The target was the FlgN protein from Desulfovibrionaceae: MAETLNLLDQALDIGHEELQYLVAGEVDEASDAAERRGFLTTKALETKESVSLDQILDKLNKLKNLQGQLTSEAKKLHASLKSDIGRVKKENVRFKGYGSVVRGASLMPNRYINKVG

The starting binder was this nanobody, numbered sequentially along its chain: QVQLVESGGGLVQAGDSLRVSCAGSGFTFSTALLGWFRQAPGKEREFVASINFNGLLVYADSVRGRFTISRDNAESMMYLQMNSLKPEDTAVYYCAASEGGLDFGNIRASFPYWGQGTQVTVSS

In silico complex, binder last:
């Protein structure tokens, strides 16, 4: 398997772990997974390889679908924490990094998904 | 203003090779995403190949192994070497460029800049 496609598969694997962390409310672990997913996706698009369009699009479409799920779960978790903060005043530090993911609503950070170079 | 000018099209026999070229100006060529598309009569324009700034090559399955995309940043030129040509390769070939990245949801929309096209005709 081409290094490009393997790196995208690794990004998908990490993204599924990220989703599990978000569902469980594990904000720090989800944030770390999101960073690793972004790094893998960027590295995949910086390879000097030849790949077929259908294969790379299959992986990227899967990542786009996963990003939608990640964004949805991040919004749920943020809303739940915001409700709890109304009683405890614990606005969160942990959600600062996730603001870009929520605004970016894509397979990967907007700058990486919309650029191949 | 951005300009992309294709050249090198022509009439060839099945099995022949042909190289088409694209001269780019009016944008930062060396960091651009570059691509080739083609449009056969009565068909939609379809993706053929792309090459990004780092050298990642992406090919449509129908041309992979027969076509080679390349770029010469010093001369602001992009090339498509087409080997083992088939009548099905008959089309107008368009050079395309983007200063952004590939939009995996819509490959054609990734490219705001287009040339006028060059005709390639492959007879049997």
């Amino acid at each position: 398997m081409a290094e490009t496609l393997n790196l995208l598969d690794q990004a998908l694997d990490i993204g599924h772990e990220e989703l599990q962390y978000l569902v469980a409310g594990e904000v720090d672990e989800a944030s770390d997974a999101a960073e690793r997913r972004g790094f893998l996706t960027t590295k995949a698009l910086e390879t000097k390889e030849s790949v077929s369009l259908d294969q790379i699009l299959d992986k990227l479409n899967k990542l786009k679908n996963l990003q939608g799920q990640l964004t949805s779960e991040a919004k749920k978790l943020h809303a739940s924490l915001k409700s709890d903060i109304g009683r405890v005043k614990k606005e969160n530090v942990r959600f600062k990094g996730y603001g870009s993911v929520v605004r970016g609503a894509s397979l990967m950070p907007n700058r990486y998904i919309n650029k191949v170079g | 203003q951005v300009q992309l000018v294709e050249s090198g099209g022509g009439l060839v026999q099945a099995g022949d090779s042909l190289r088409v070229s694209c001269a780019g100006s009016g944008f930062t060529f060396s960091t651009a995403l570059l691509g080739w598309f083609r449009q056969a009569p009565g068909k939609e324009r379809e993706f053929v190949a792309s090459i990004n700034f780092n050298g990642l090559l992406v090919y449509a399955d129908s041309v992979r192994g027969r076509f080679t995309i390349s770029r010469d940043n010093a001369e602001s030129m992009m090339y498509l070497q087409m080997n083992s040509l088939k009548p099905e390769d008959t089309a107008v070939y368009y050079c395309a460029a983007s200063e952004g990245g590939l939009d995996f949801g819509n490959i054609r929309a990734s490219f705001p800049y287009w040339g006028q096209g060059t005709q390639v005709t492959v007879s049997s």

Every structure and every effect on binding described here came from computation rather than experiment.

The first candidate, L57R, was predicted to bind more tightly and became the working design. In CDR2, Arg57 did what the leucine had done, forming backbone hydrogen bonds with target Glu49 and Val51 and resting against Ser50. Nearby, binder Asn54 gained a backbone hydrogen bond to target Lys48, while binder Val58 lost contact with target Val51. Backbone pairing can leave a side chain partly in water, which may have suited arginine better than leucine.

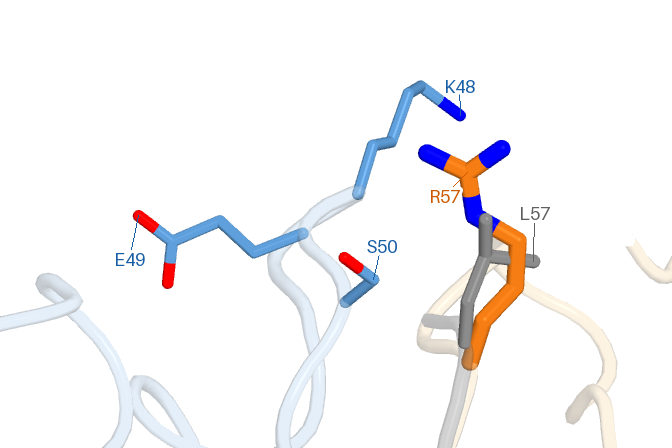
L57R is shown with the old side chain in gray, the new one in orange, and target Lys48, Glu49 and Ser50 in blue. These views use one predicted model apiece and draw its polar contacts as dashes; the description keeps to bonds found in a majority of the models.

G55F+L56I was computed to be strongly unfavorable and was discarded. Binder Gly55 had grazed target Thr47, Lys48 and Glu49, while binder Leu56 had lain against target Leu45 and Glu49 and paired its backbone with Thr47. The candidate could not be placed reliably. A ring may not have fitted where glycine sat, or isoleucine, which branches next to the backbone, may have disturbed the pairing.

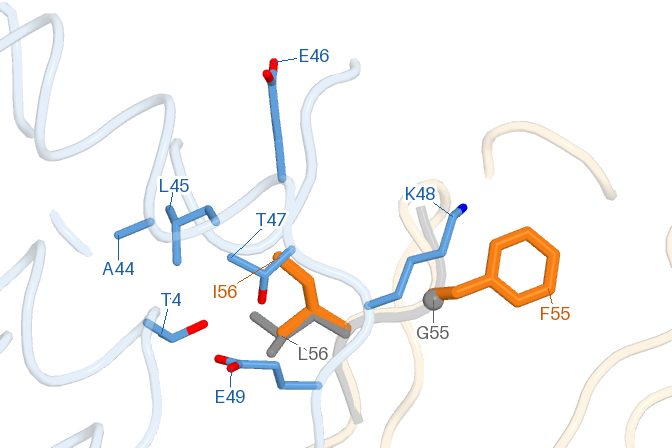
G55F+L56I is overlaid on the earlier pose, beside target Ala44 through Glu49.

For L33P+F104Y+G105L, the predicted effect was positive, and all three mutations were carried forward. In CDR3, Gly105 had made no lasting contact, whereas Leu105 reached Leu57, Leu60, Asn61 and Lys64 on a target helix. As the binder shifted, Tyr104 kept the phenylalanine's contact with target Leu60 and exchanged Leu57 and Ile113 for Leu45, Leu53 and Ile56. Framework Arg64 also gained a hydrogen bond to target Gln55, while CDR1 position 33 remained without a steady partner. Fuller coverage of a hydrophobic surface probably helped, although no single mutation could be credited.

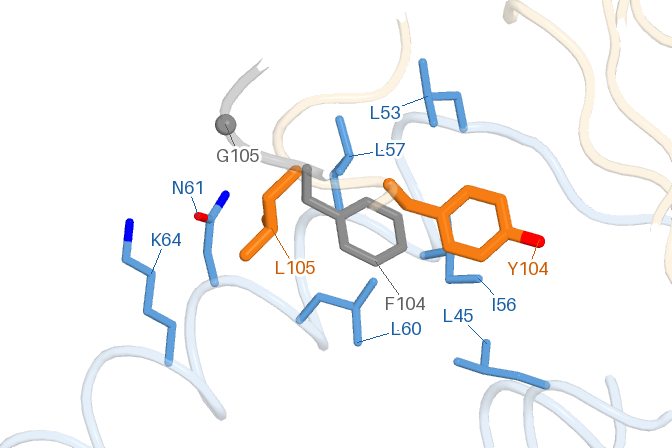
F104Y+G105L is shown near target Leu53, Leu57, Leu60 and Lys64, with the old binder overlaid on the new pose.

The candidate R57Y+Y59N+L105M was predicted to bind much more weakly and was set aside. Binder Tyr57 and Asn59 preserved the CDR2 backbone pairing, and Met105 touched the same helix residues as the leucine. Asn59 formed a hydrogen bond with target Ser50 where the tyrosine had packed. Losing that ring or adding a flexible methionine may have been costly, but the contacts did not explain so large a decline.

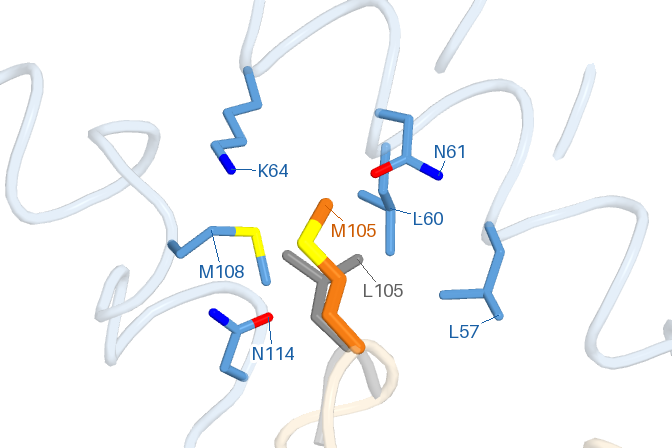
L105M appears beside target Leu57, Leu60, Asn61 and Lys64, with the old binder overlaid on the new pose.

Y104H alone was predicted to be damaging, so tyrosine stayed. Binder Tyr104 had touched target Leu45, Leu53, Ile56 and Leu60, but histidine reached only Leu60, and binder Leu105 lost hold of target Leu57. The smaller, more polar ring appeared to be a poorer match for this aliphatic patch.

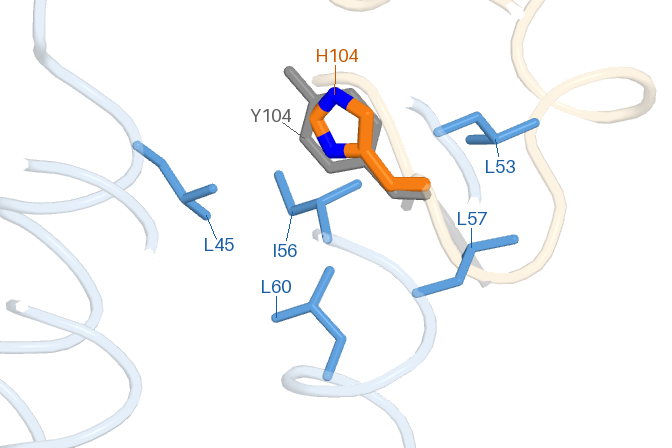
Y104H is shown among target Leu45, Leu53, Ile56, Leu57 and Leu60.

L56Y+R57T had a sharply negative predicted effect and was not kept. The original binder residues had supplied backbone hydrogen bonds to target Thr47, Glu49 and Val51, and no dependable arrangement emerged with their replacements. A bulky tyrosine next to a beta-branched threonine may have hindered the close approach of the two chains.

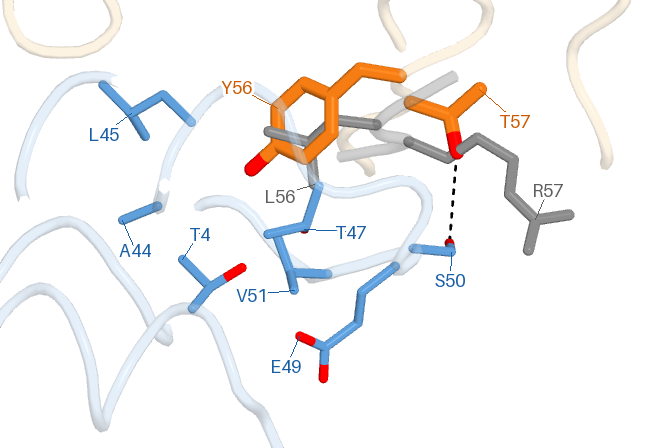
L56Y+R57T is shown near target Leu45, Thr47, Glu49, Ser50 and Val51.

N54S+R57K was predicted to be tolerated, with essentially no change, and the working design stood. Binder Ser54 leaned on target Glu46 as the asparagine had, and binder Lys57 reproduced the contacts of arginine. Both mutations conserved chemical character, neutral and polar at one site and long and basic at the other.

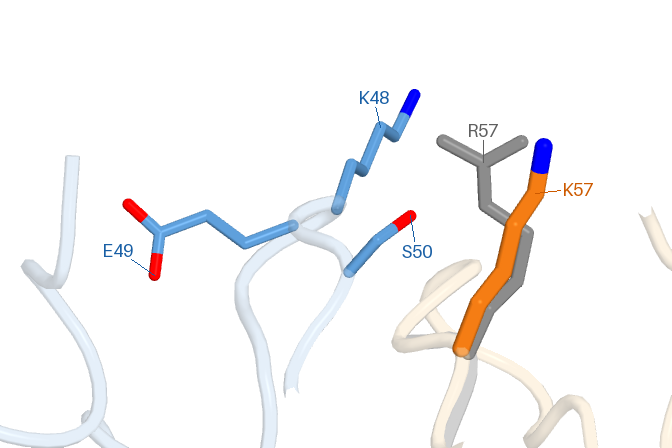
R57K appears alongside target Lys48, Glu49 and Ser50.

With R57I+Y59F+Y104H, the nanobody was predicted to bind far more weakly, and the mutations were dropped. The CDR2 backbone bonds survived, but binder Phe59, lacking the tyrosine hydroxyl, no longer touched target Ser50. Binder His104 retained target Leu53 and Ile56 while losing Leu45 and Leu60. Histidine had already been unfavorable alone, and the less polar residues at 57 and 59 plausibly added to the cost.

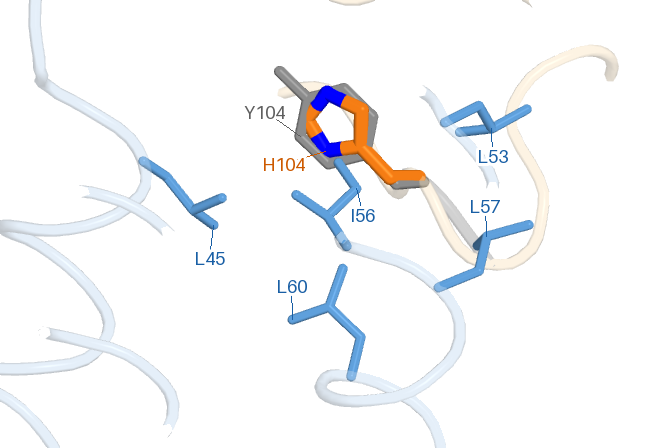
The Y104H mutation of this candidate is shown with target Leu45, Leu53, Ile56 and Leu60.

G55Q+L56V+V58I was predicted to be severely damaging and was rejected. In the working design, Gly55 and Leu56 lay along the target's loop around Thr47, and Val58 met target Leu53. The new complex was too uncertain for its contacts to be read. As with G55F+L56I, glycine had been lost beside a new beta-branched residue, which may have restricted the shape of CDR2.

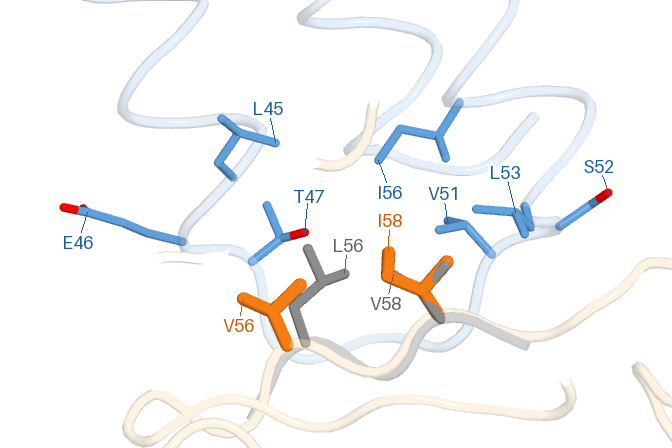
L56V+V58I is shown near target Leu45, Thr47, Val51, Leu53 and Ile56.

The predicted effect of N54D+L56Q was strongly negative, so neither mutation was retained. Binder Asp54 still touched target Glu46, but now brought two negative charges together. Binder Gln56 formed hydrogen bonds with target Thr47 and the backbone of Ala44, yet the backbone pairing with Thr47 disappeared, as did the bond from binder Asn52 to the backbone of target Leu45. The new polar contacts apparently could not offset the repulsion and the lost bonds.

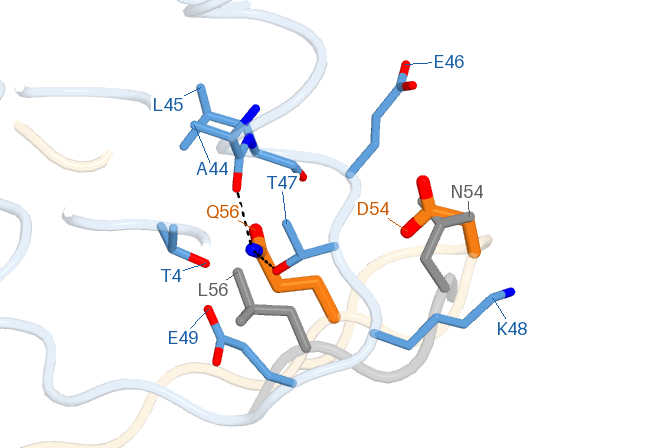
N54D+L56Q is shown along target Ala44 through Glu49.

L56F+V58D+L105I was computed to be highly unfavorable and left the working design unchanged. Binder Leu56, Val58 and Leu105 had covered target Leu45, Leu53 and the helix face around Leu60, respectively. No trustworthy binding geometry was found for the candidate. Burying aspartate against a leucine would be expensive, though either altered hydrophobic shape could also have contributed.

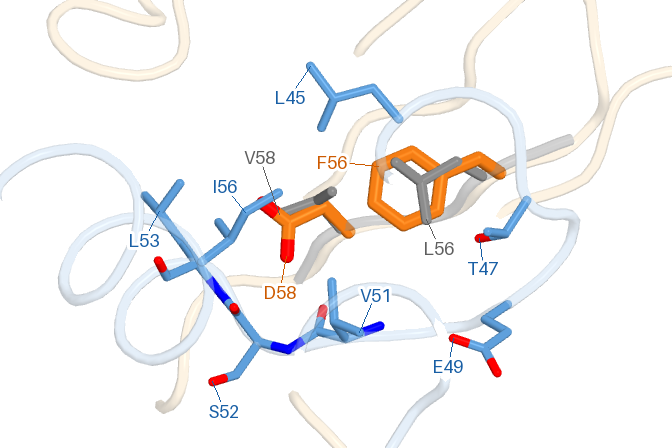
L56F+V58D is overlaid on the earlier pose, near target Leu45, Thr47, Val51 and Leu53.

R57G+Y104I was predicted to bind much more weakly and was abandoned. Binder Gly57 kept the backbone bonds but lost target Ser50, and binder Ile104 gave up target Leu45 and Leu53 while picking up Leu57. Binder Arg64 also parted from target Val51 and Gln55, and binder Leu105 from target Leu57. Glycine may have loosened the paired strand, and isoleucine probably lacked the span of an aromatic ring.

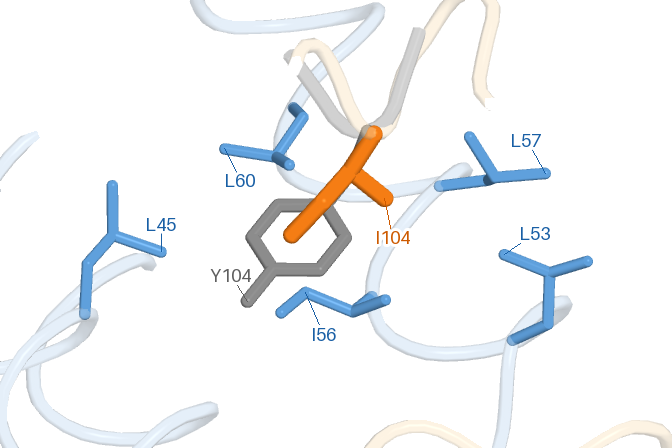
Y104I is shown among target Leu45, Leu53, Ile56, Leu57 and Leu60.

The charge reversal R57E was computed to be about neutral, and arginine remained in place. Binder Glu57 made the same backbone bonds to target Glu49 and Val51 and the same contact with Ser50. This argued against attraction to target Glu49 as the reason for arginine's earlier advantage. What arginine, lysine and glutamate shared was a long, water-compatible side chain.

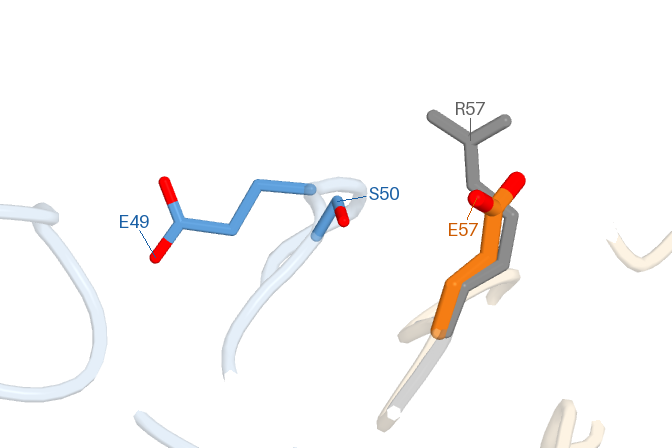
R57E appears beside target Glu49 and Ser50, with the old binder overlaid on the new pose.

For N52L+L56H+L105N, the predicted effect was large and negative, and the candidate was discarded. Its position on the target was unresolved. Leucine could not offer a side-chain hydrogen bond in place of the one between binder Asn52 and the backbone of target Leu45. The other mutations put polar groups where binder leucines had met target leucines, so any of the three might have hurt.

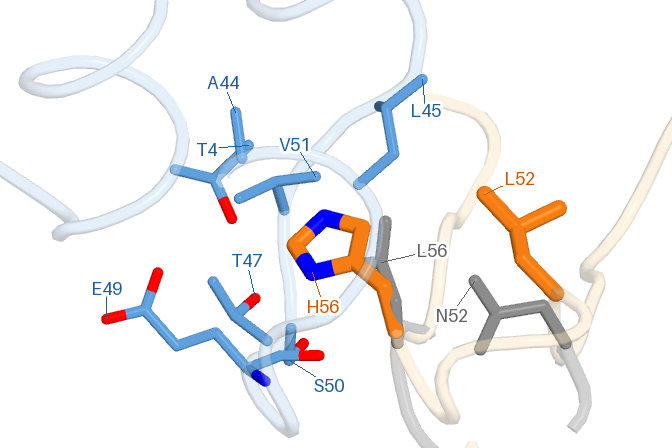
N52L+L56H is overlaid on the earlier pose, near target Ala44, Leu45, Thr47 and Glu49.

R57D+V58N was predicted to be very damaging and was not adopted. Binder Arg57 had paired with the target backbone and Val58 had rested on target Leu53, but the candidate yielded no credible placement. Aspartate and asparagine are both poor strand formers, which may have weakened the pairing just as a hydrophobic partner for Leu53 was removed.

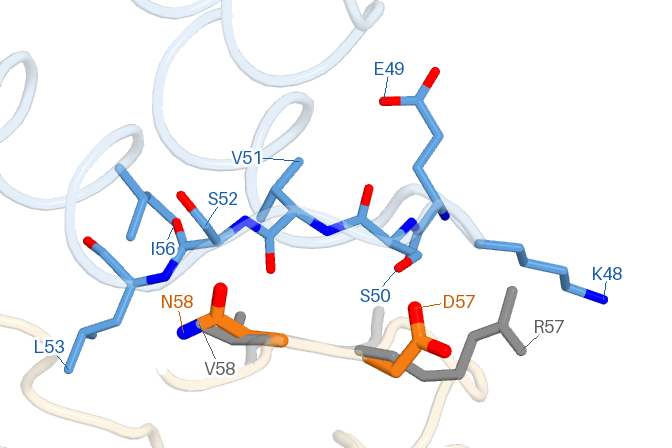
R57D+V58N is overlaid on the earlier pose, beside target Lys48 through Leu53.

The combination N54E+V58I+Y104R was computed to be strongly unfavorable and was set aside. In a shifted complex, binder Arg104 left target Leu53, Ile56 and Leu60 and hydrogen-bonded to Thr42, while binder Leu105 lost target Leu57 and Leu60. Binder Glu54 placed its charge near target Glu46. Added contacts, including binder Ile58 with target Ile56, seemed insufficient to repay the repulsion and the disrupted CDR3 packing.

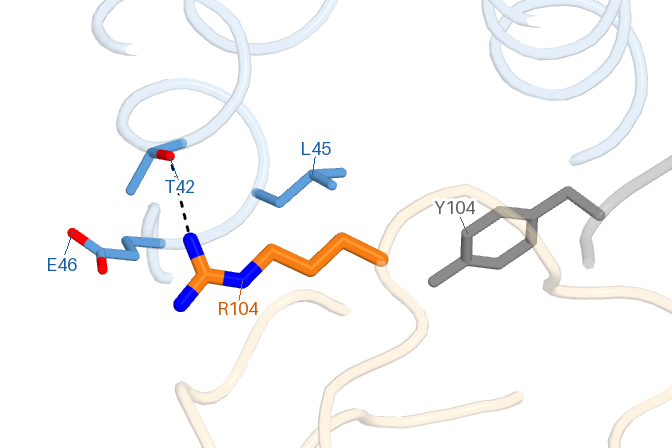
Y104R appears near target Thr42, Leu45 and Glu46, with the old binder overlaid on the new pose.

F53S+G101P was predicted to be advantageous and joined the working design. Neither position 53 in CDR2 nor position 101 in CDR3 touched the target consistently, before or after, so the contacts offered no explanation. Proline may have stiffened CDR3 in a useful shape, or serine may have relieved the exposure of a hydrophobic ring.

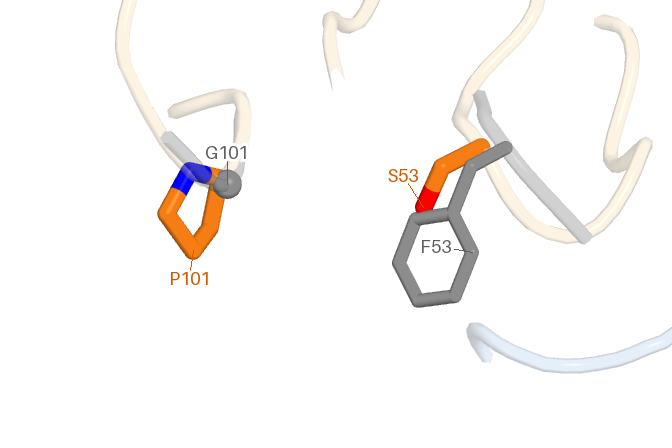
F53S+G101P is shown with no target residue near enough to be drawn.

With L56R, the nanobody was predicted to bind far more weakly, so leucine was retained. Binder Arg56 made hydrogen bonds to target Thr4 and Thr47 and to the backbone of Ala44, Leu45, Thr47 and Glu49. However, it surrendered the leucine's packing against Leu45 and its backbone pairing with Thr47. The bonds from binder Asn52 to target Leu45 and binder Asn54 to target Lys48 also vanished. This single mutation suggested that a snug hydrophobic fit mattered more here than extra hydrogen bonds, which must compete with water.

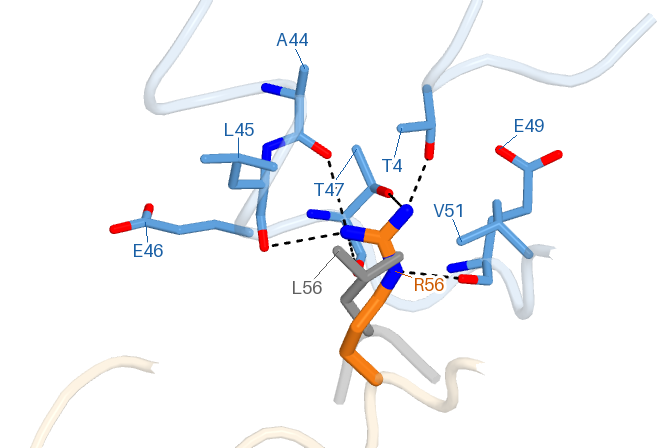
L56R is shown near target Thr4, Ala44, Leu45, Thr47 and Glu49.

The best design overall carried L33P+F53S+L57R+G101P+F104Y+G105L and was predicted to bind far more tightly than the starting nanobody: QVQLVESGGGLVQAGDSLRVSCAGSGFTFSTAPLGWFRQAPGKEREFVASINSNGLRVYADSVRGRFTISRDNAESMMYLQMNSLKPEDTAVYYCAASEGPLDYLNIRASFPYWGQGTQVTVSS

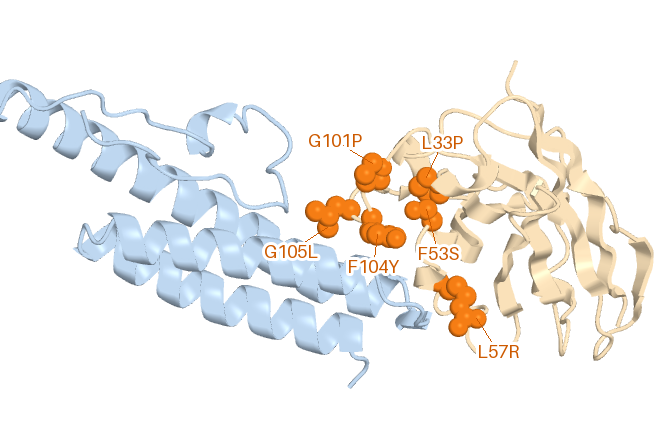
The final complex is shown with the target in pale blue, the binder in pale orange and the mutated side chains as orange spheres.

Taken together, the predictions favored a binder that paired the backbone of positions 56, 57 and 59 with target Thr47, Glu49, Val51 and Leu53. Along this stretch they preferred leucine at 56 against target Leu45, a long polar residue of either charge at 57, and hydrophobic Val58 against target Leu53. Binder Asn52, Gly55, Tyr59 and a neutral residue at 54 also seemed worth preserving, although they were changed only in combinations. Framework Phe47, Asp61 and Arg64 supported the interface along target Val51 to Gln55 and were never varied.

On the adjoining target helix, the predictions favored a large aromatic residue at binder position 104, covering target Ile56 and Leu60, together with leucine at 105, covering target Leu57 through Lys64. They disfavored replacing binder Leu56 or putting histidine at 104. On the less direct evidence of combined mutations, they also disfavored an acidic residue at 54 beside target Glu46, a polar residue at 58, and isoleucine or arginine at 104.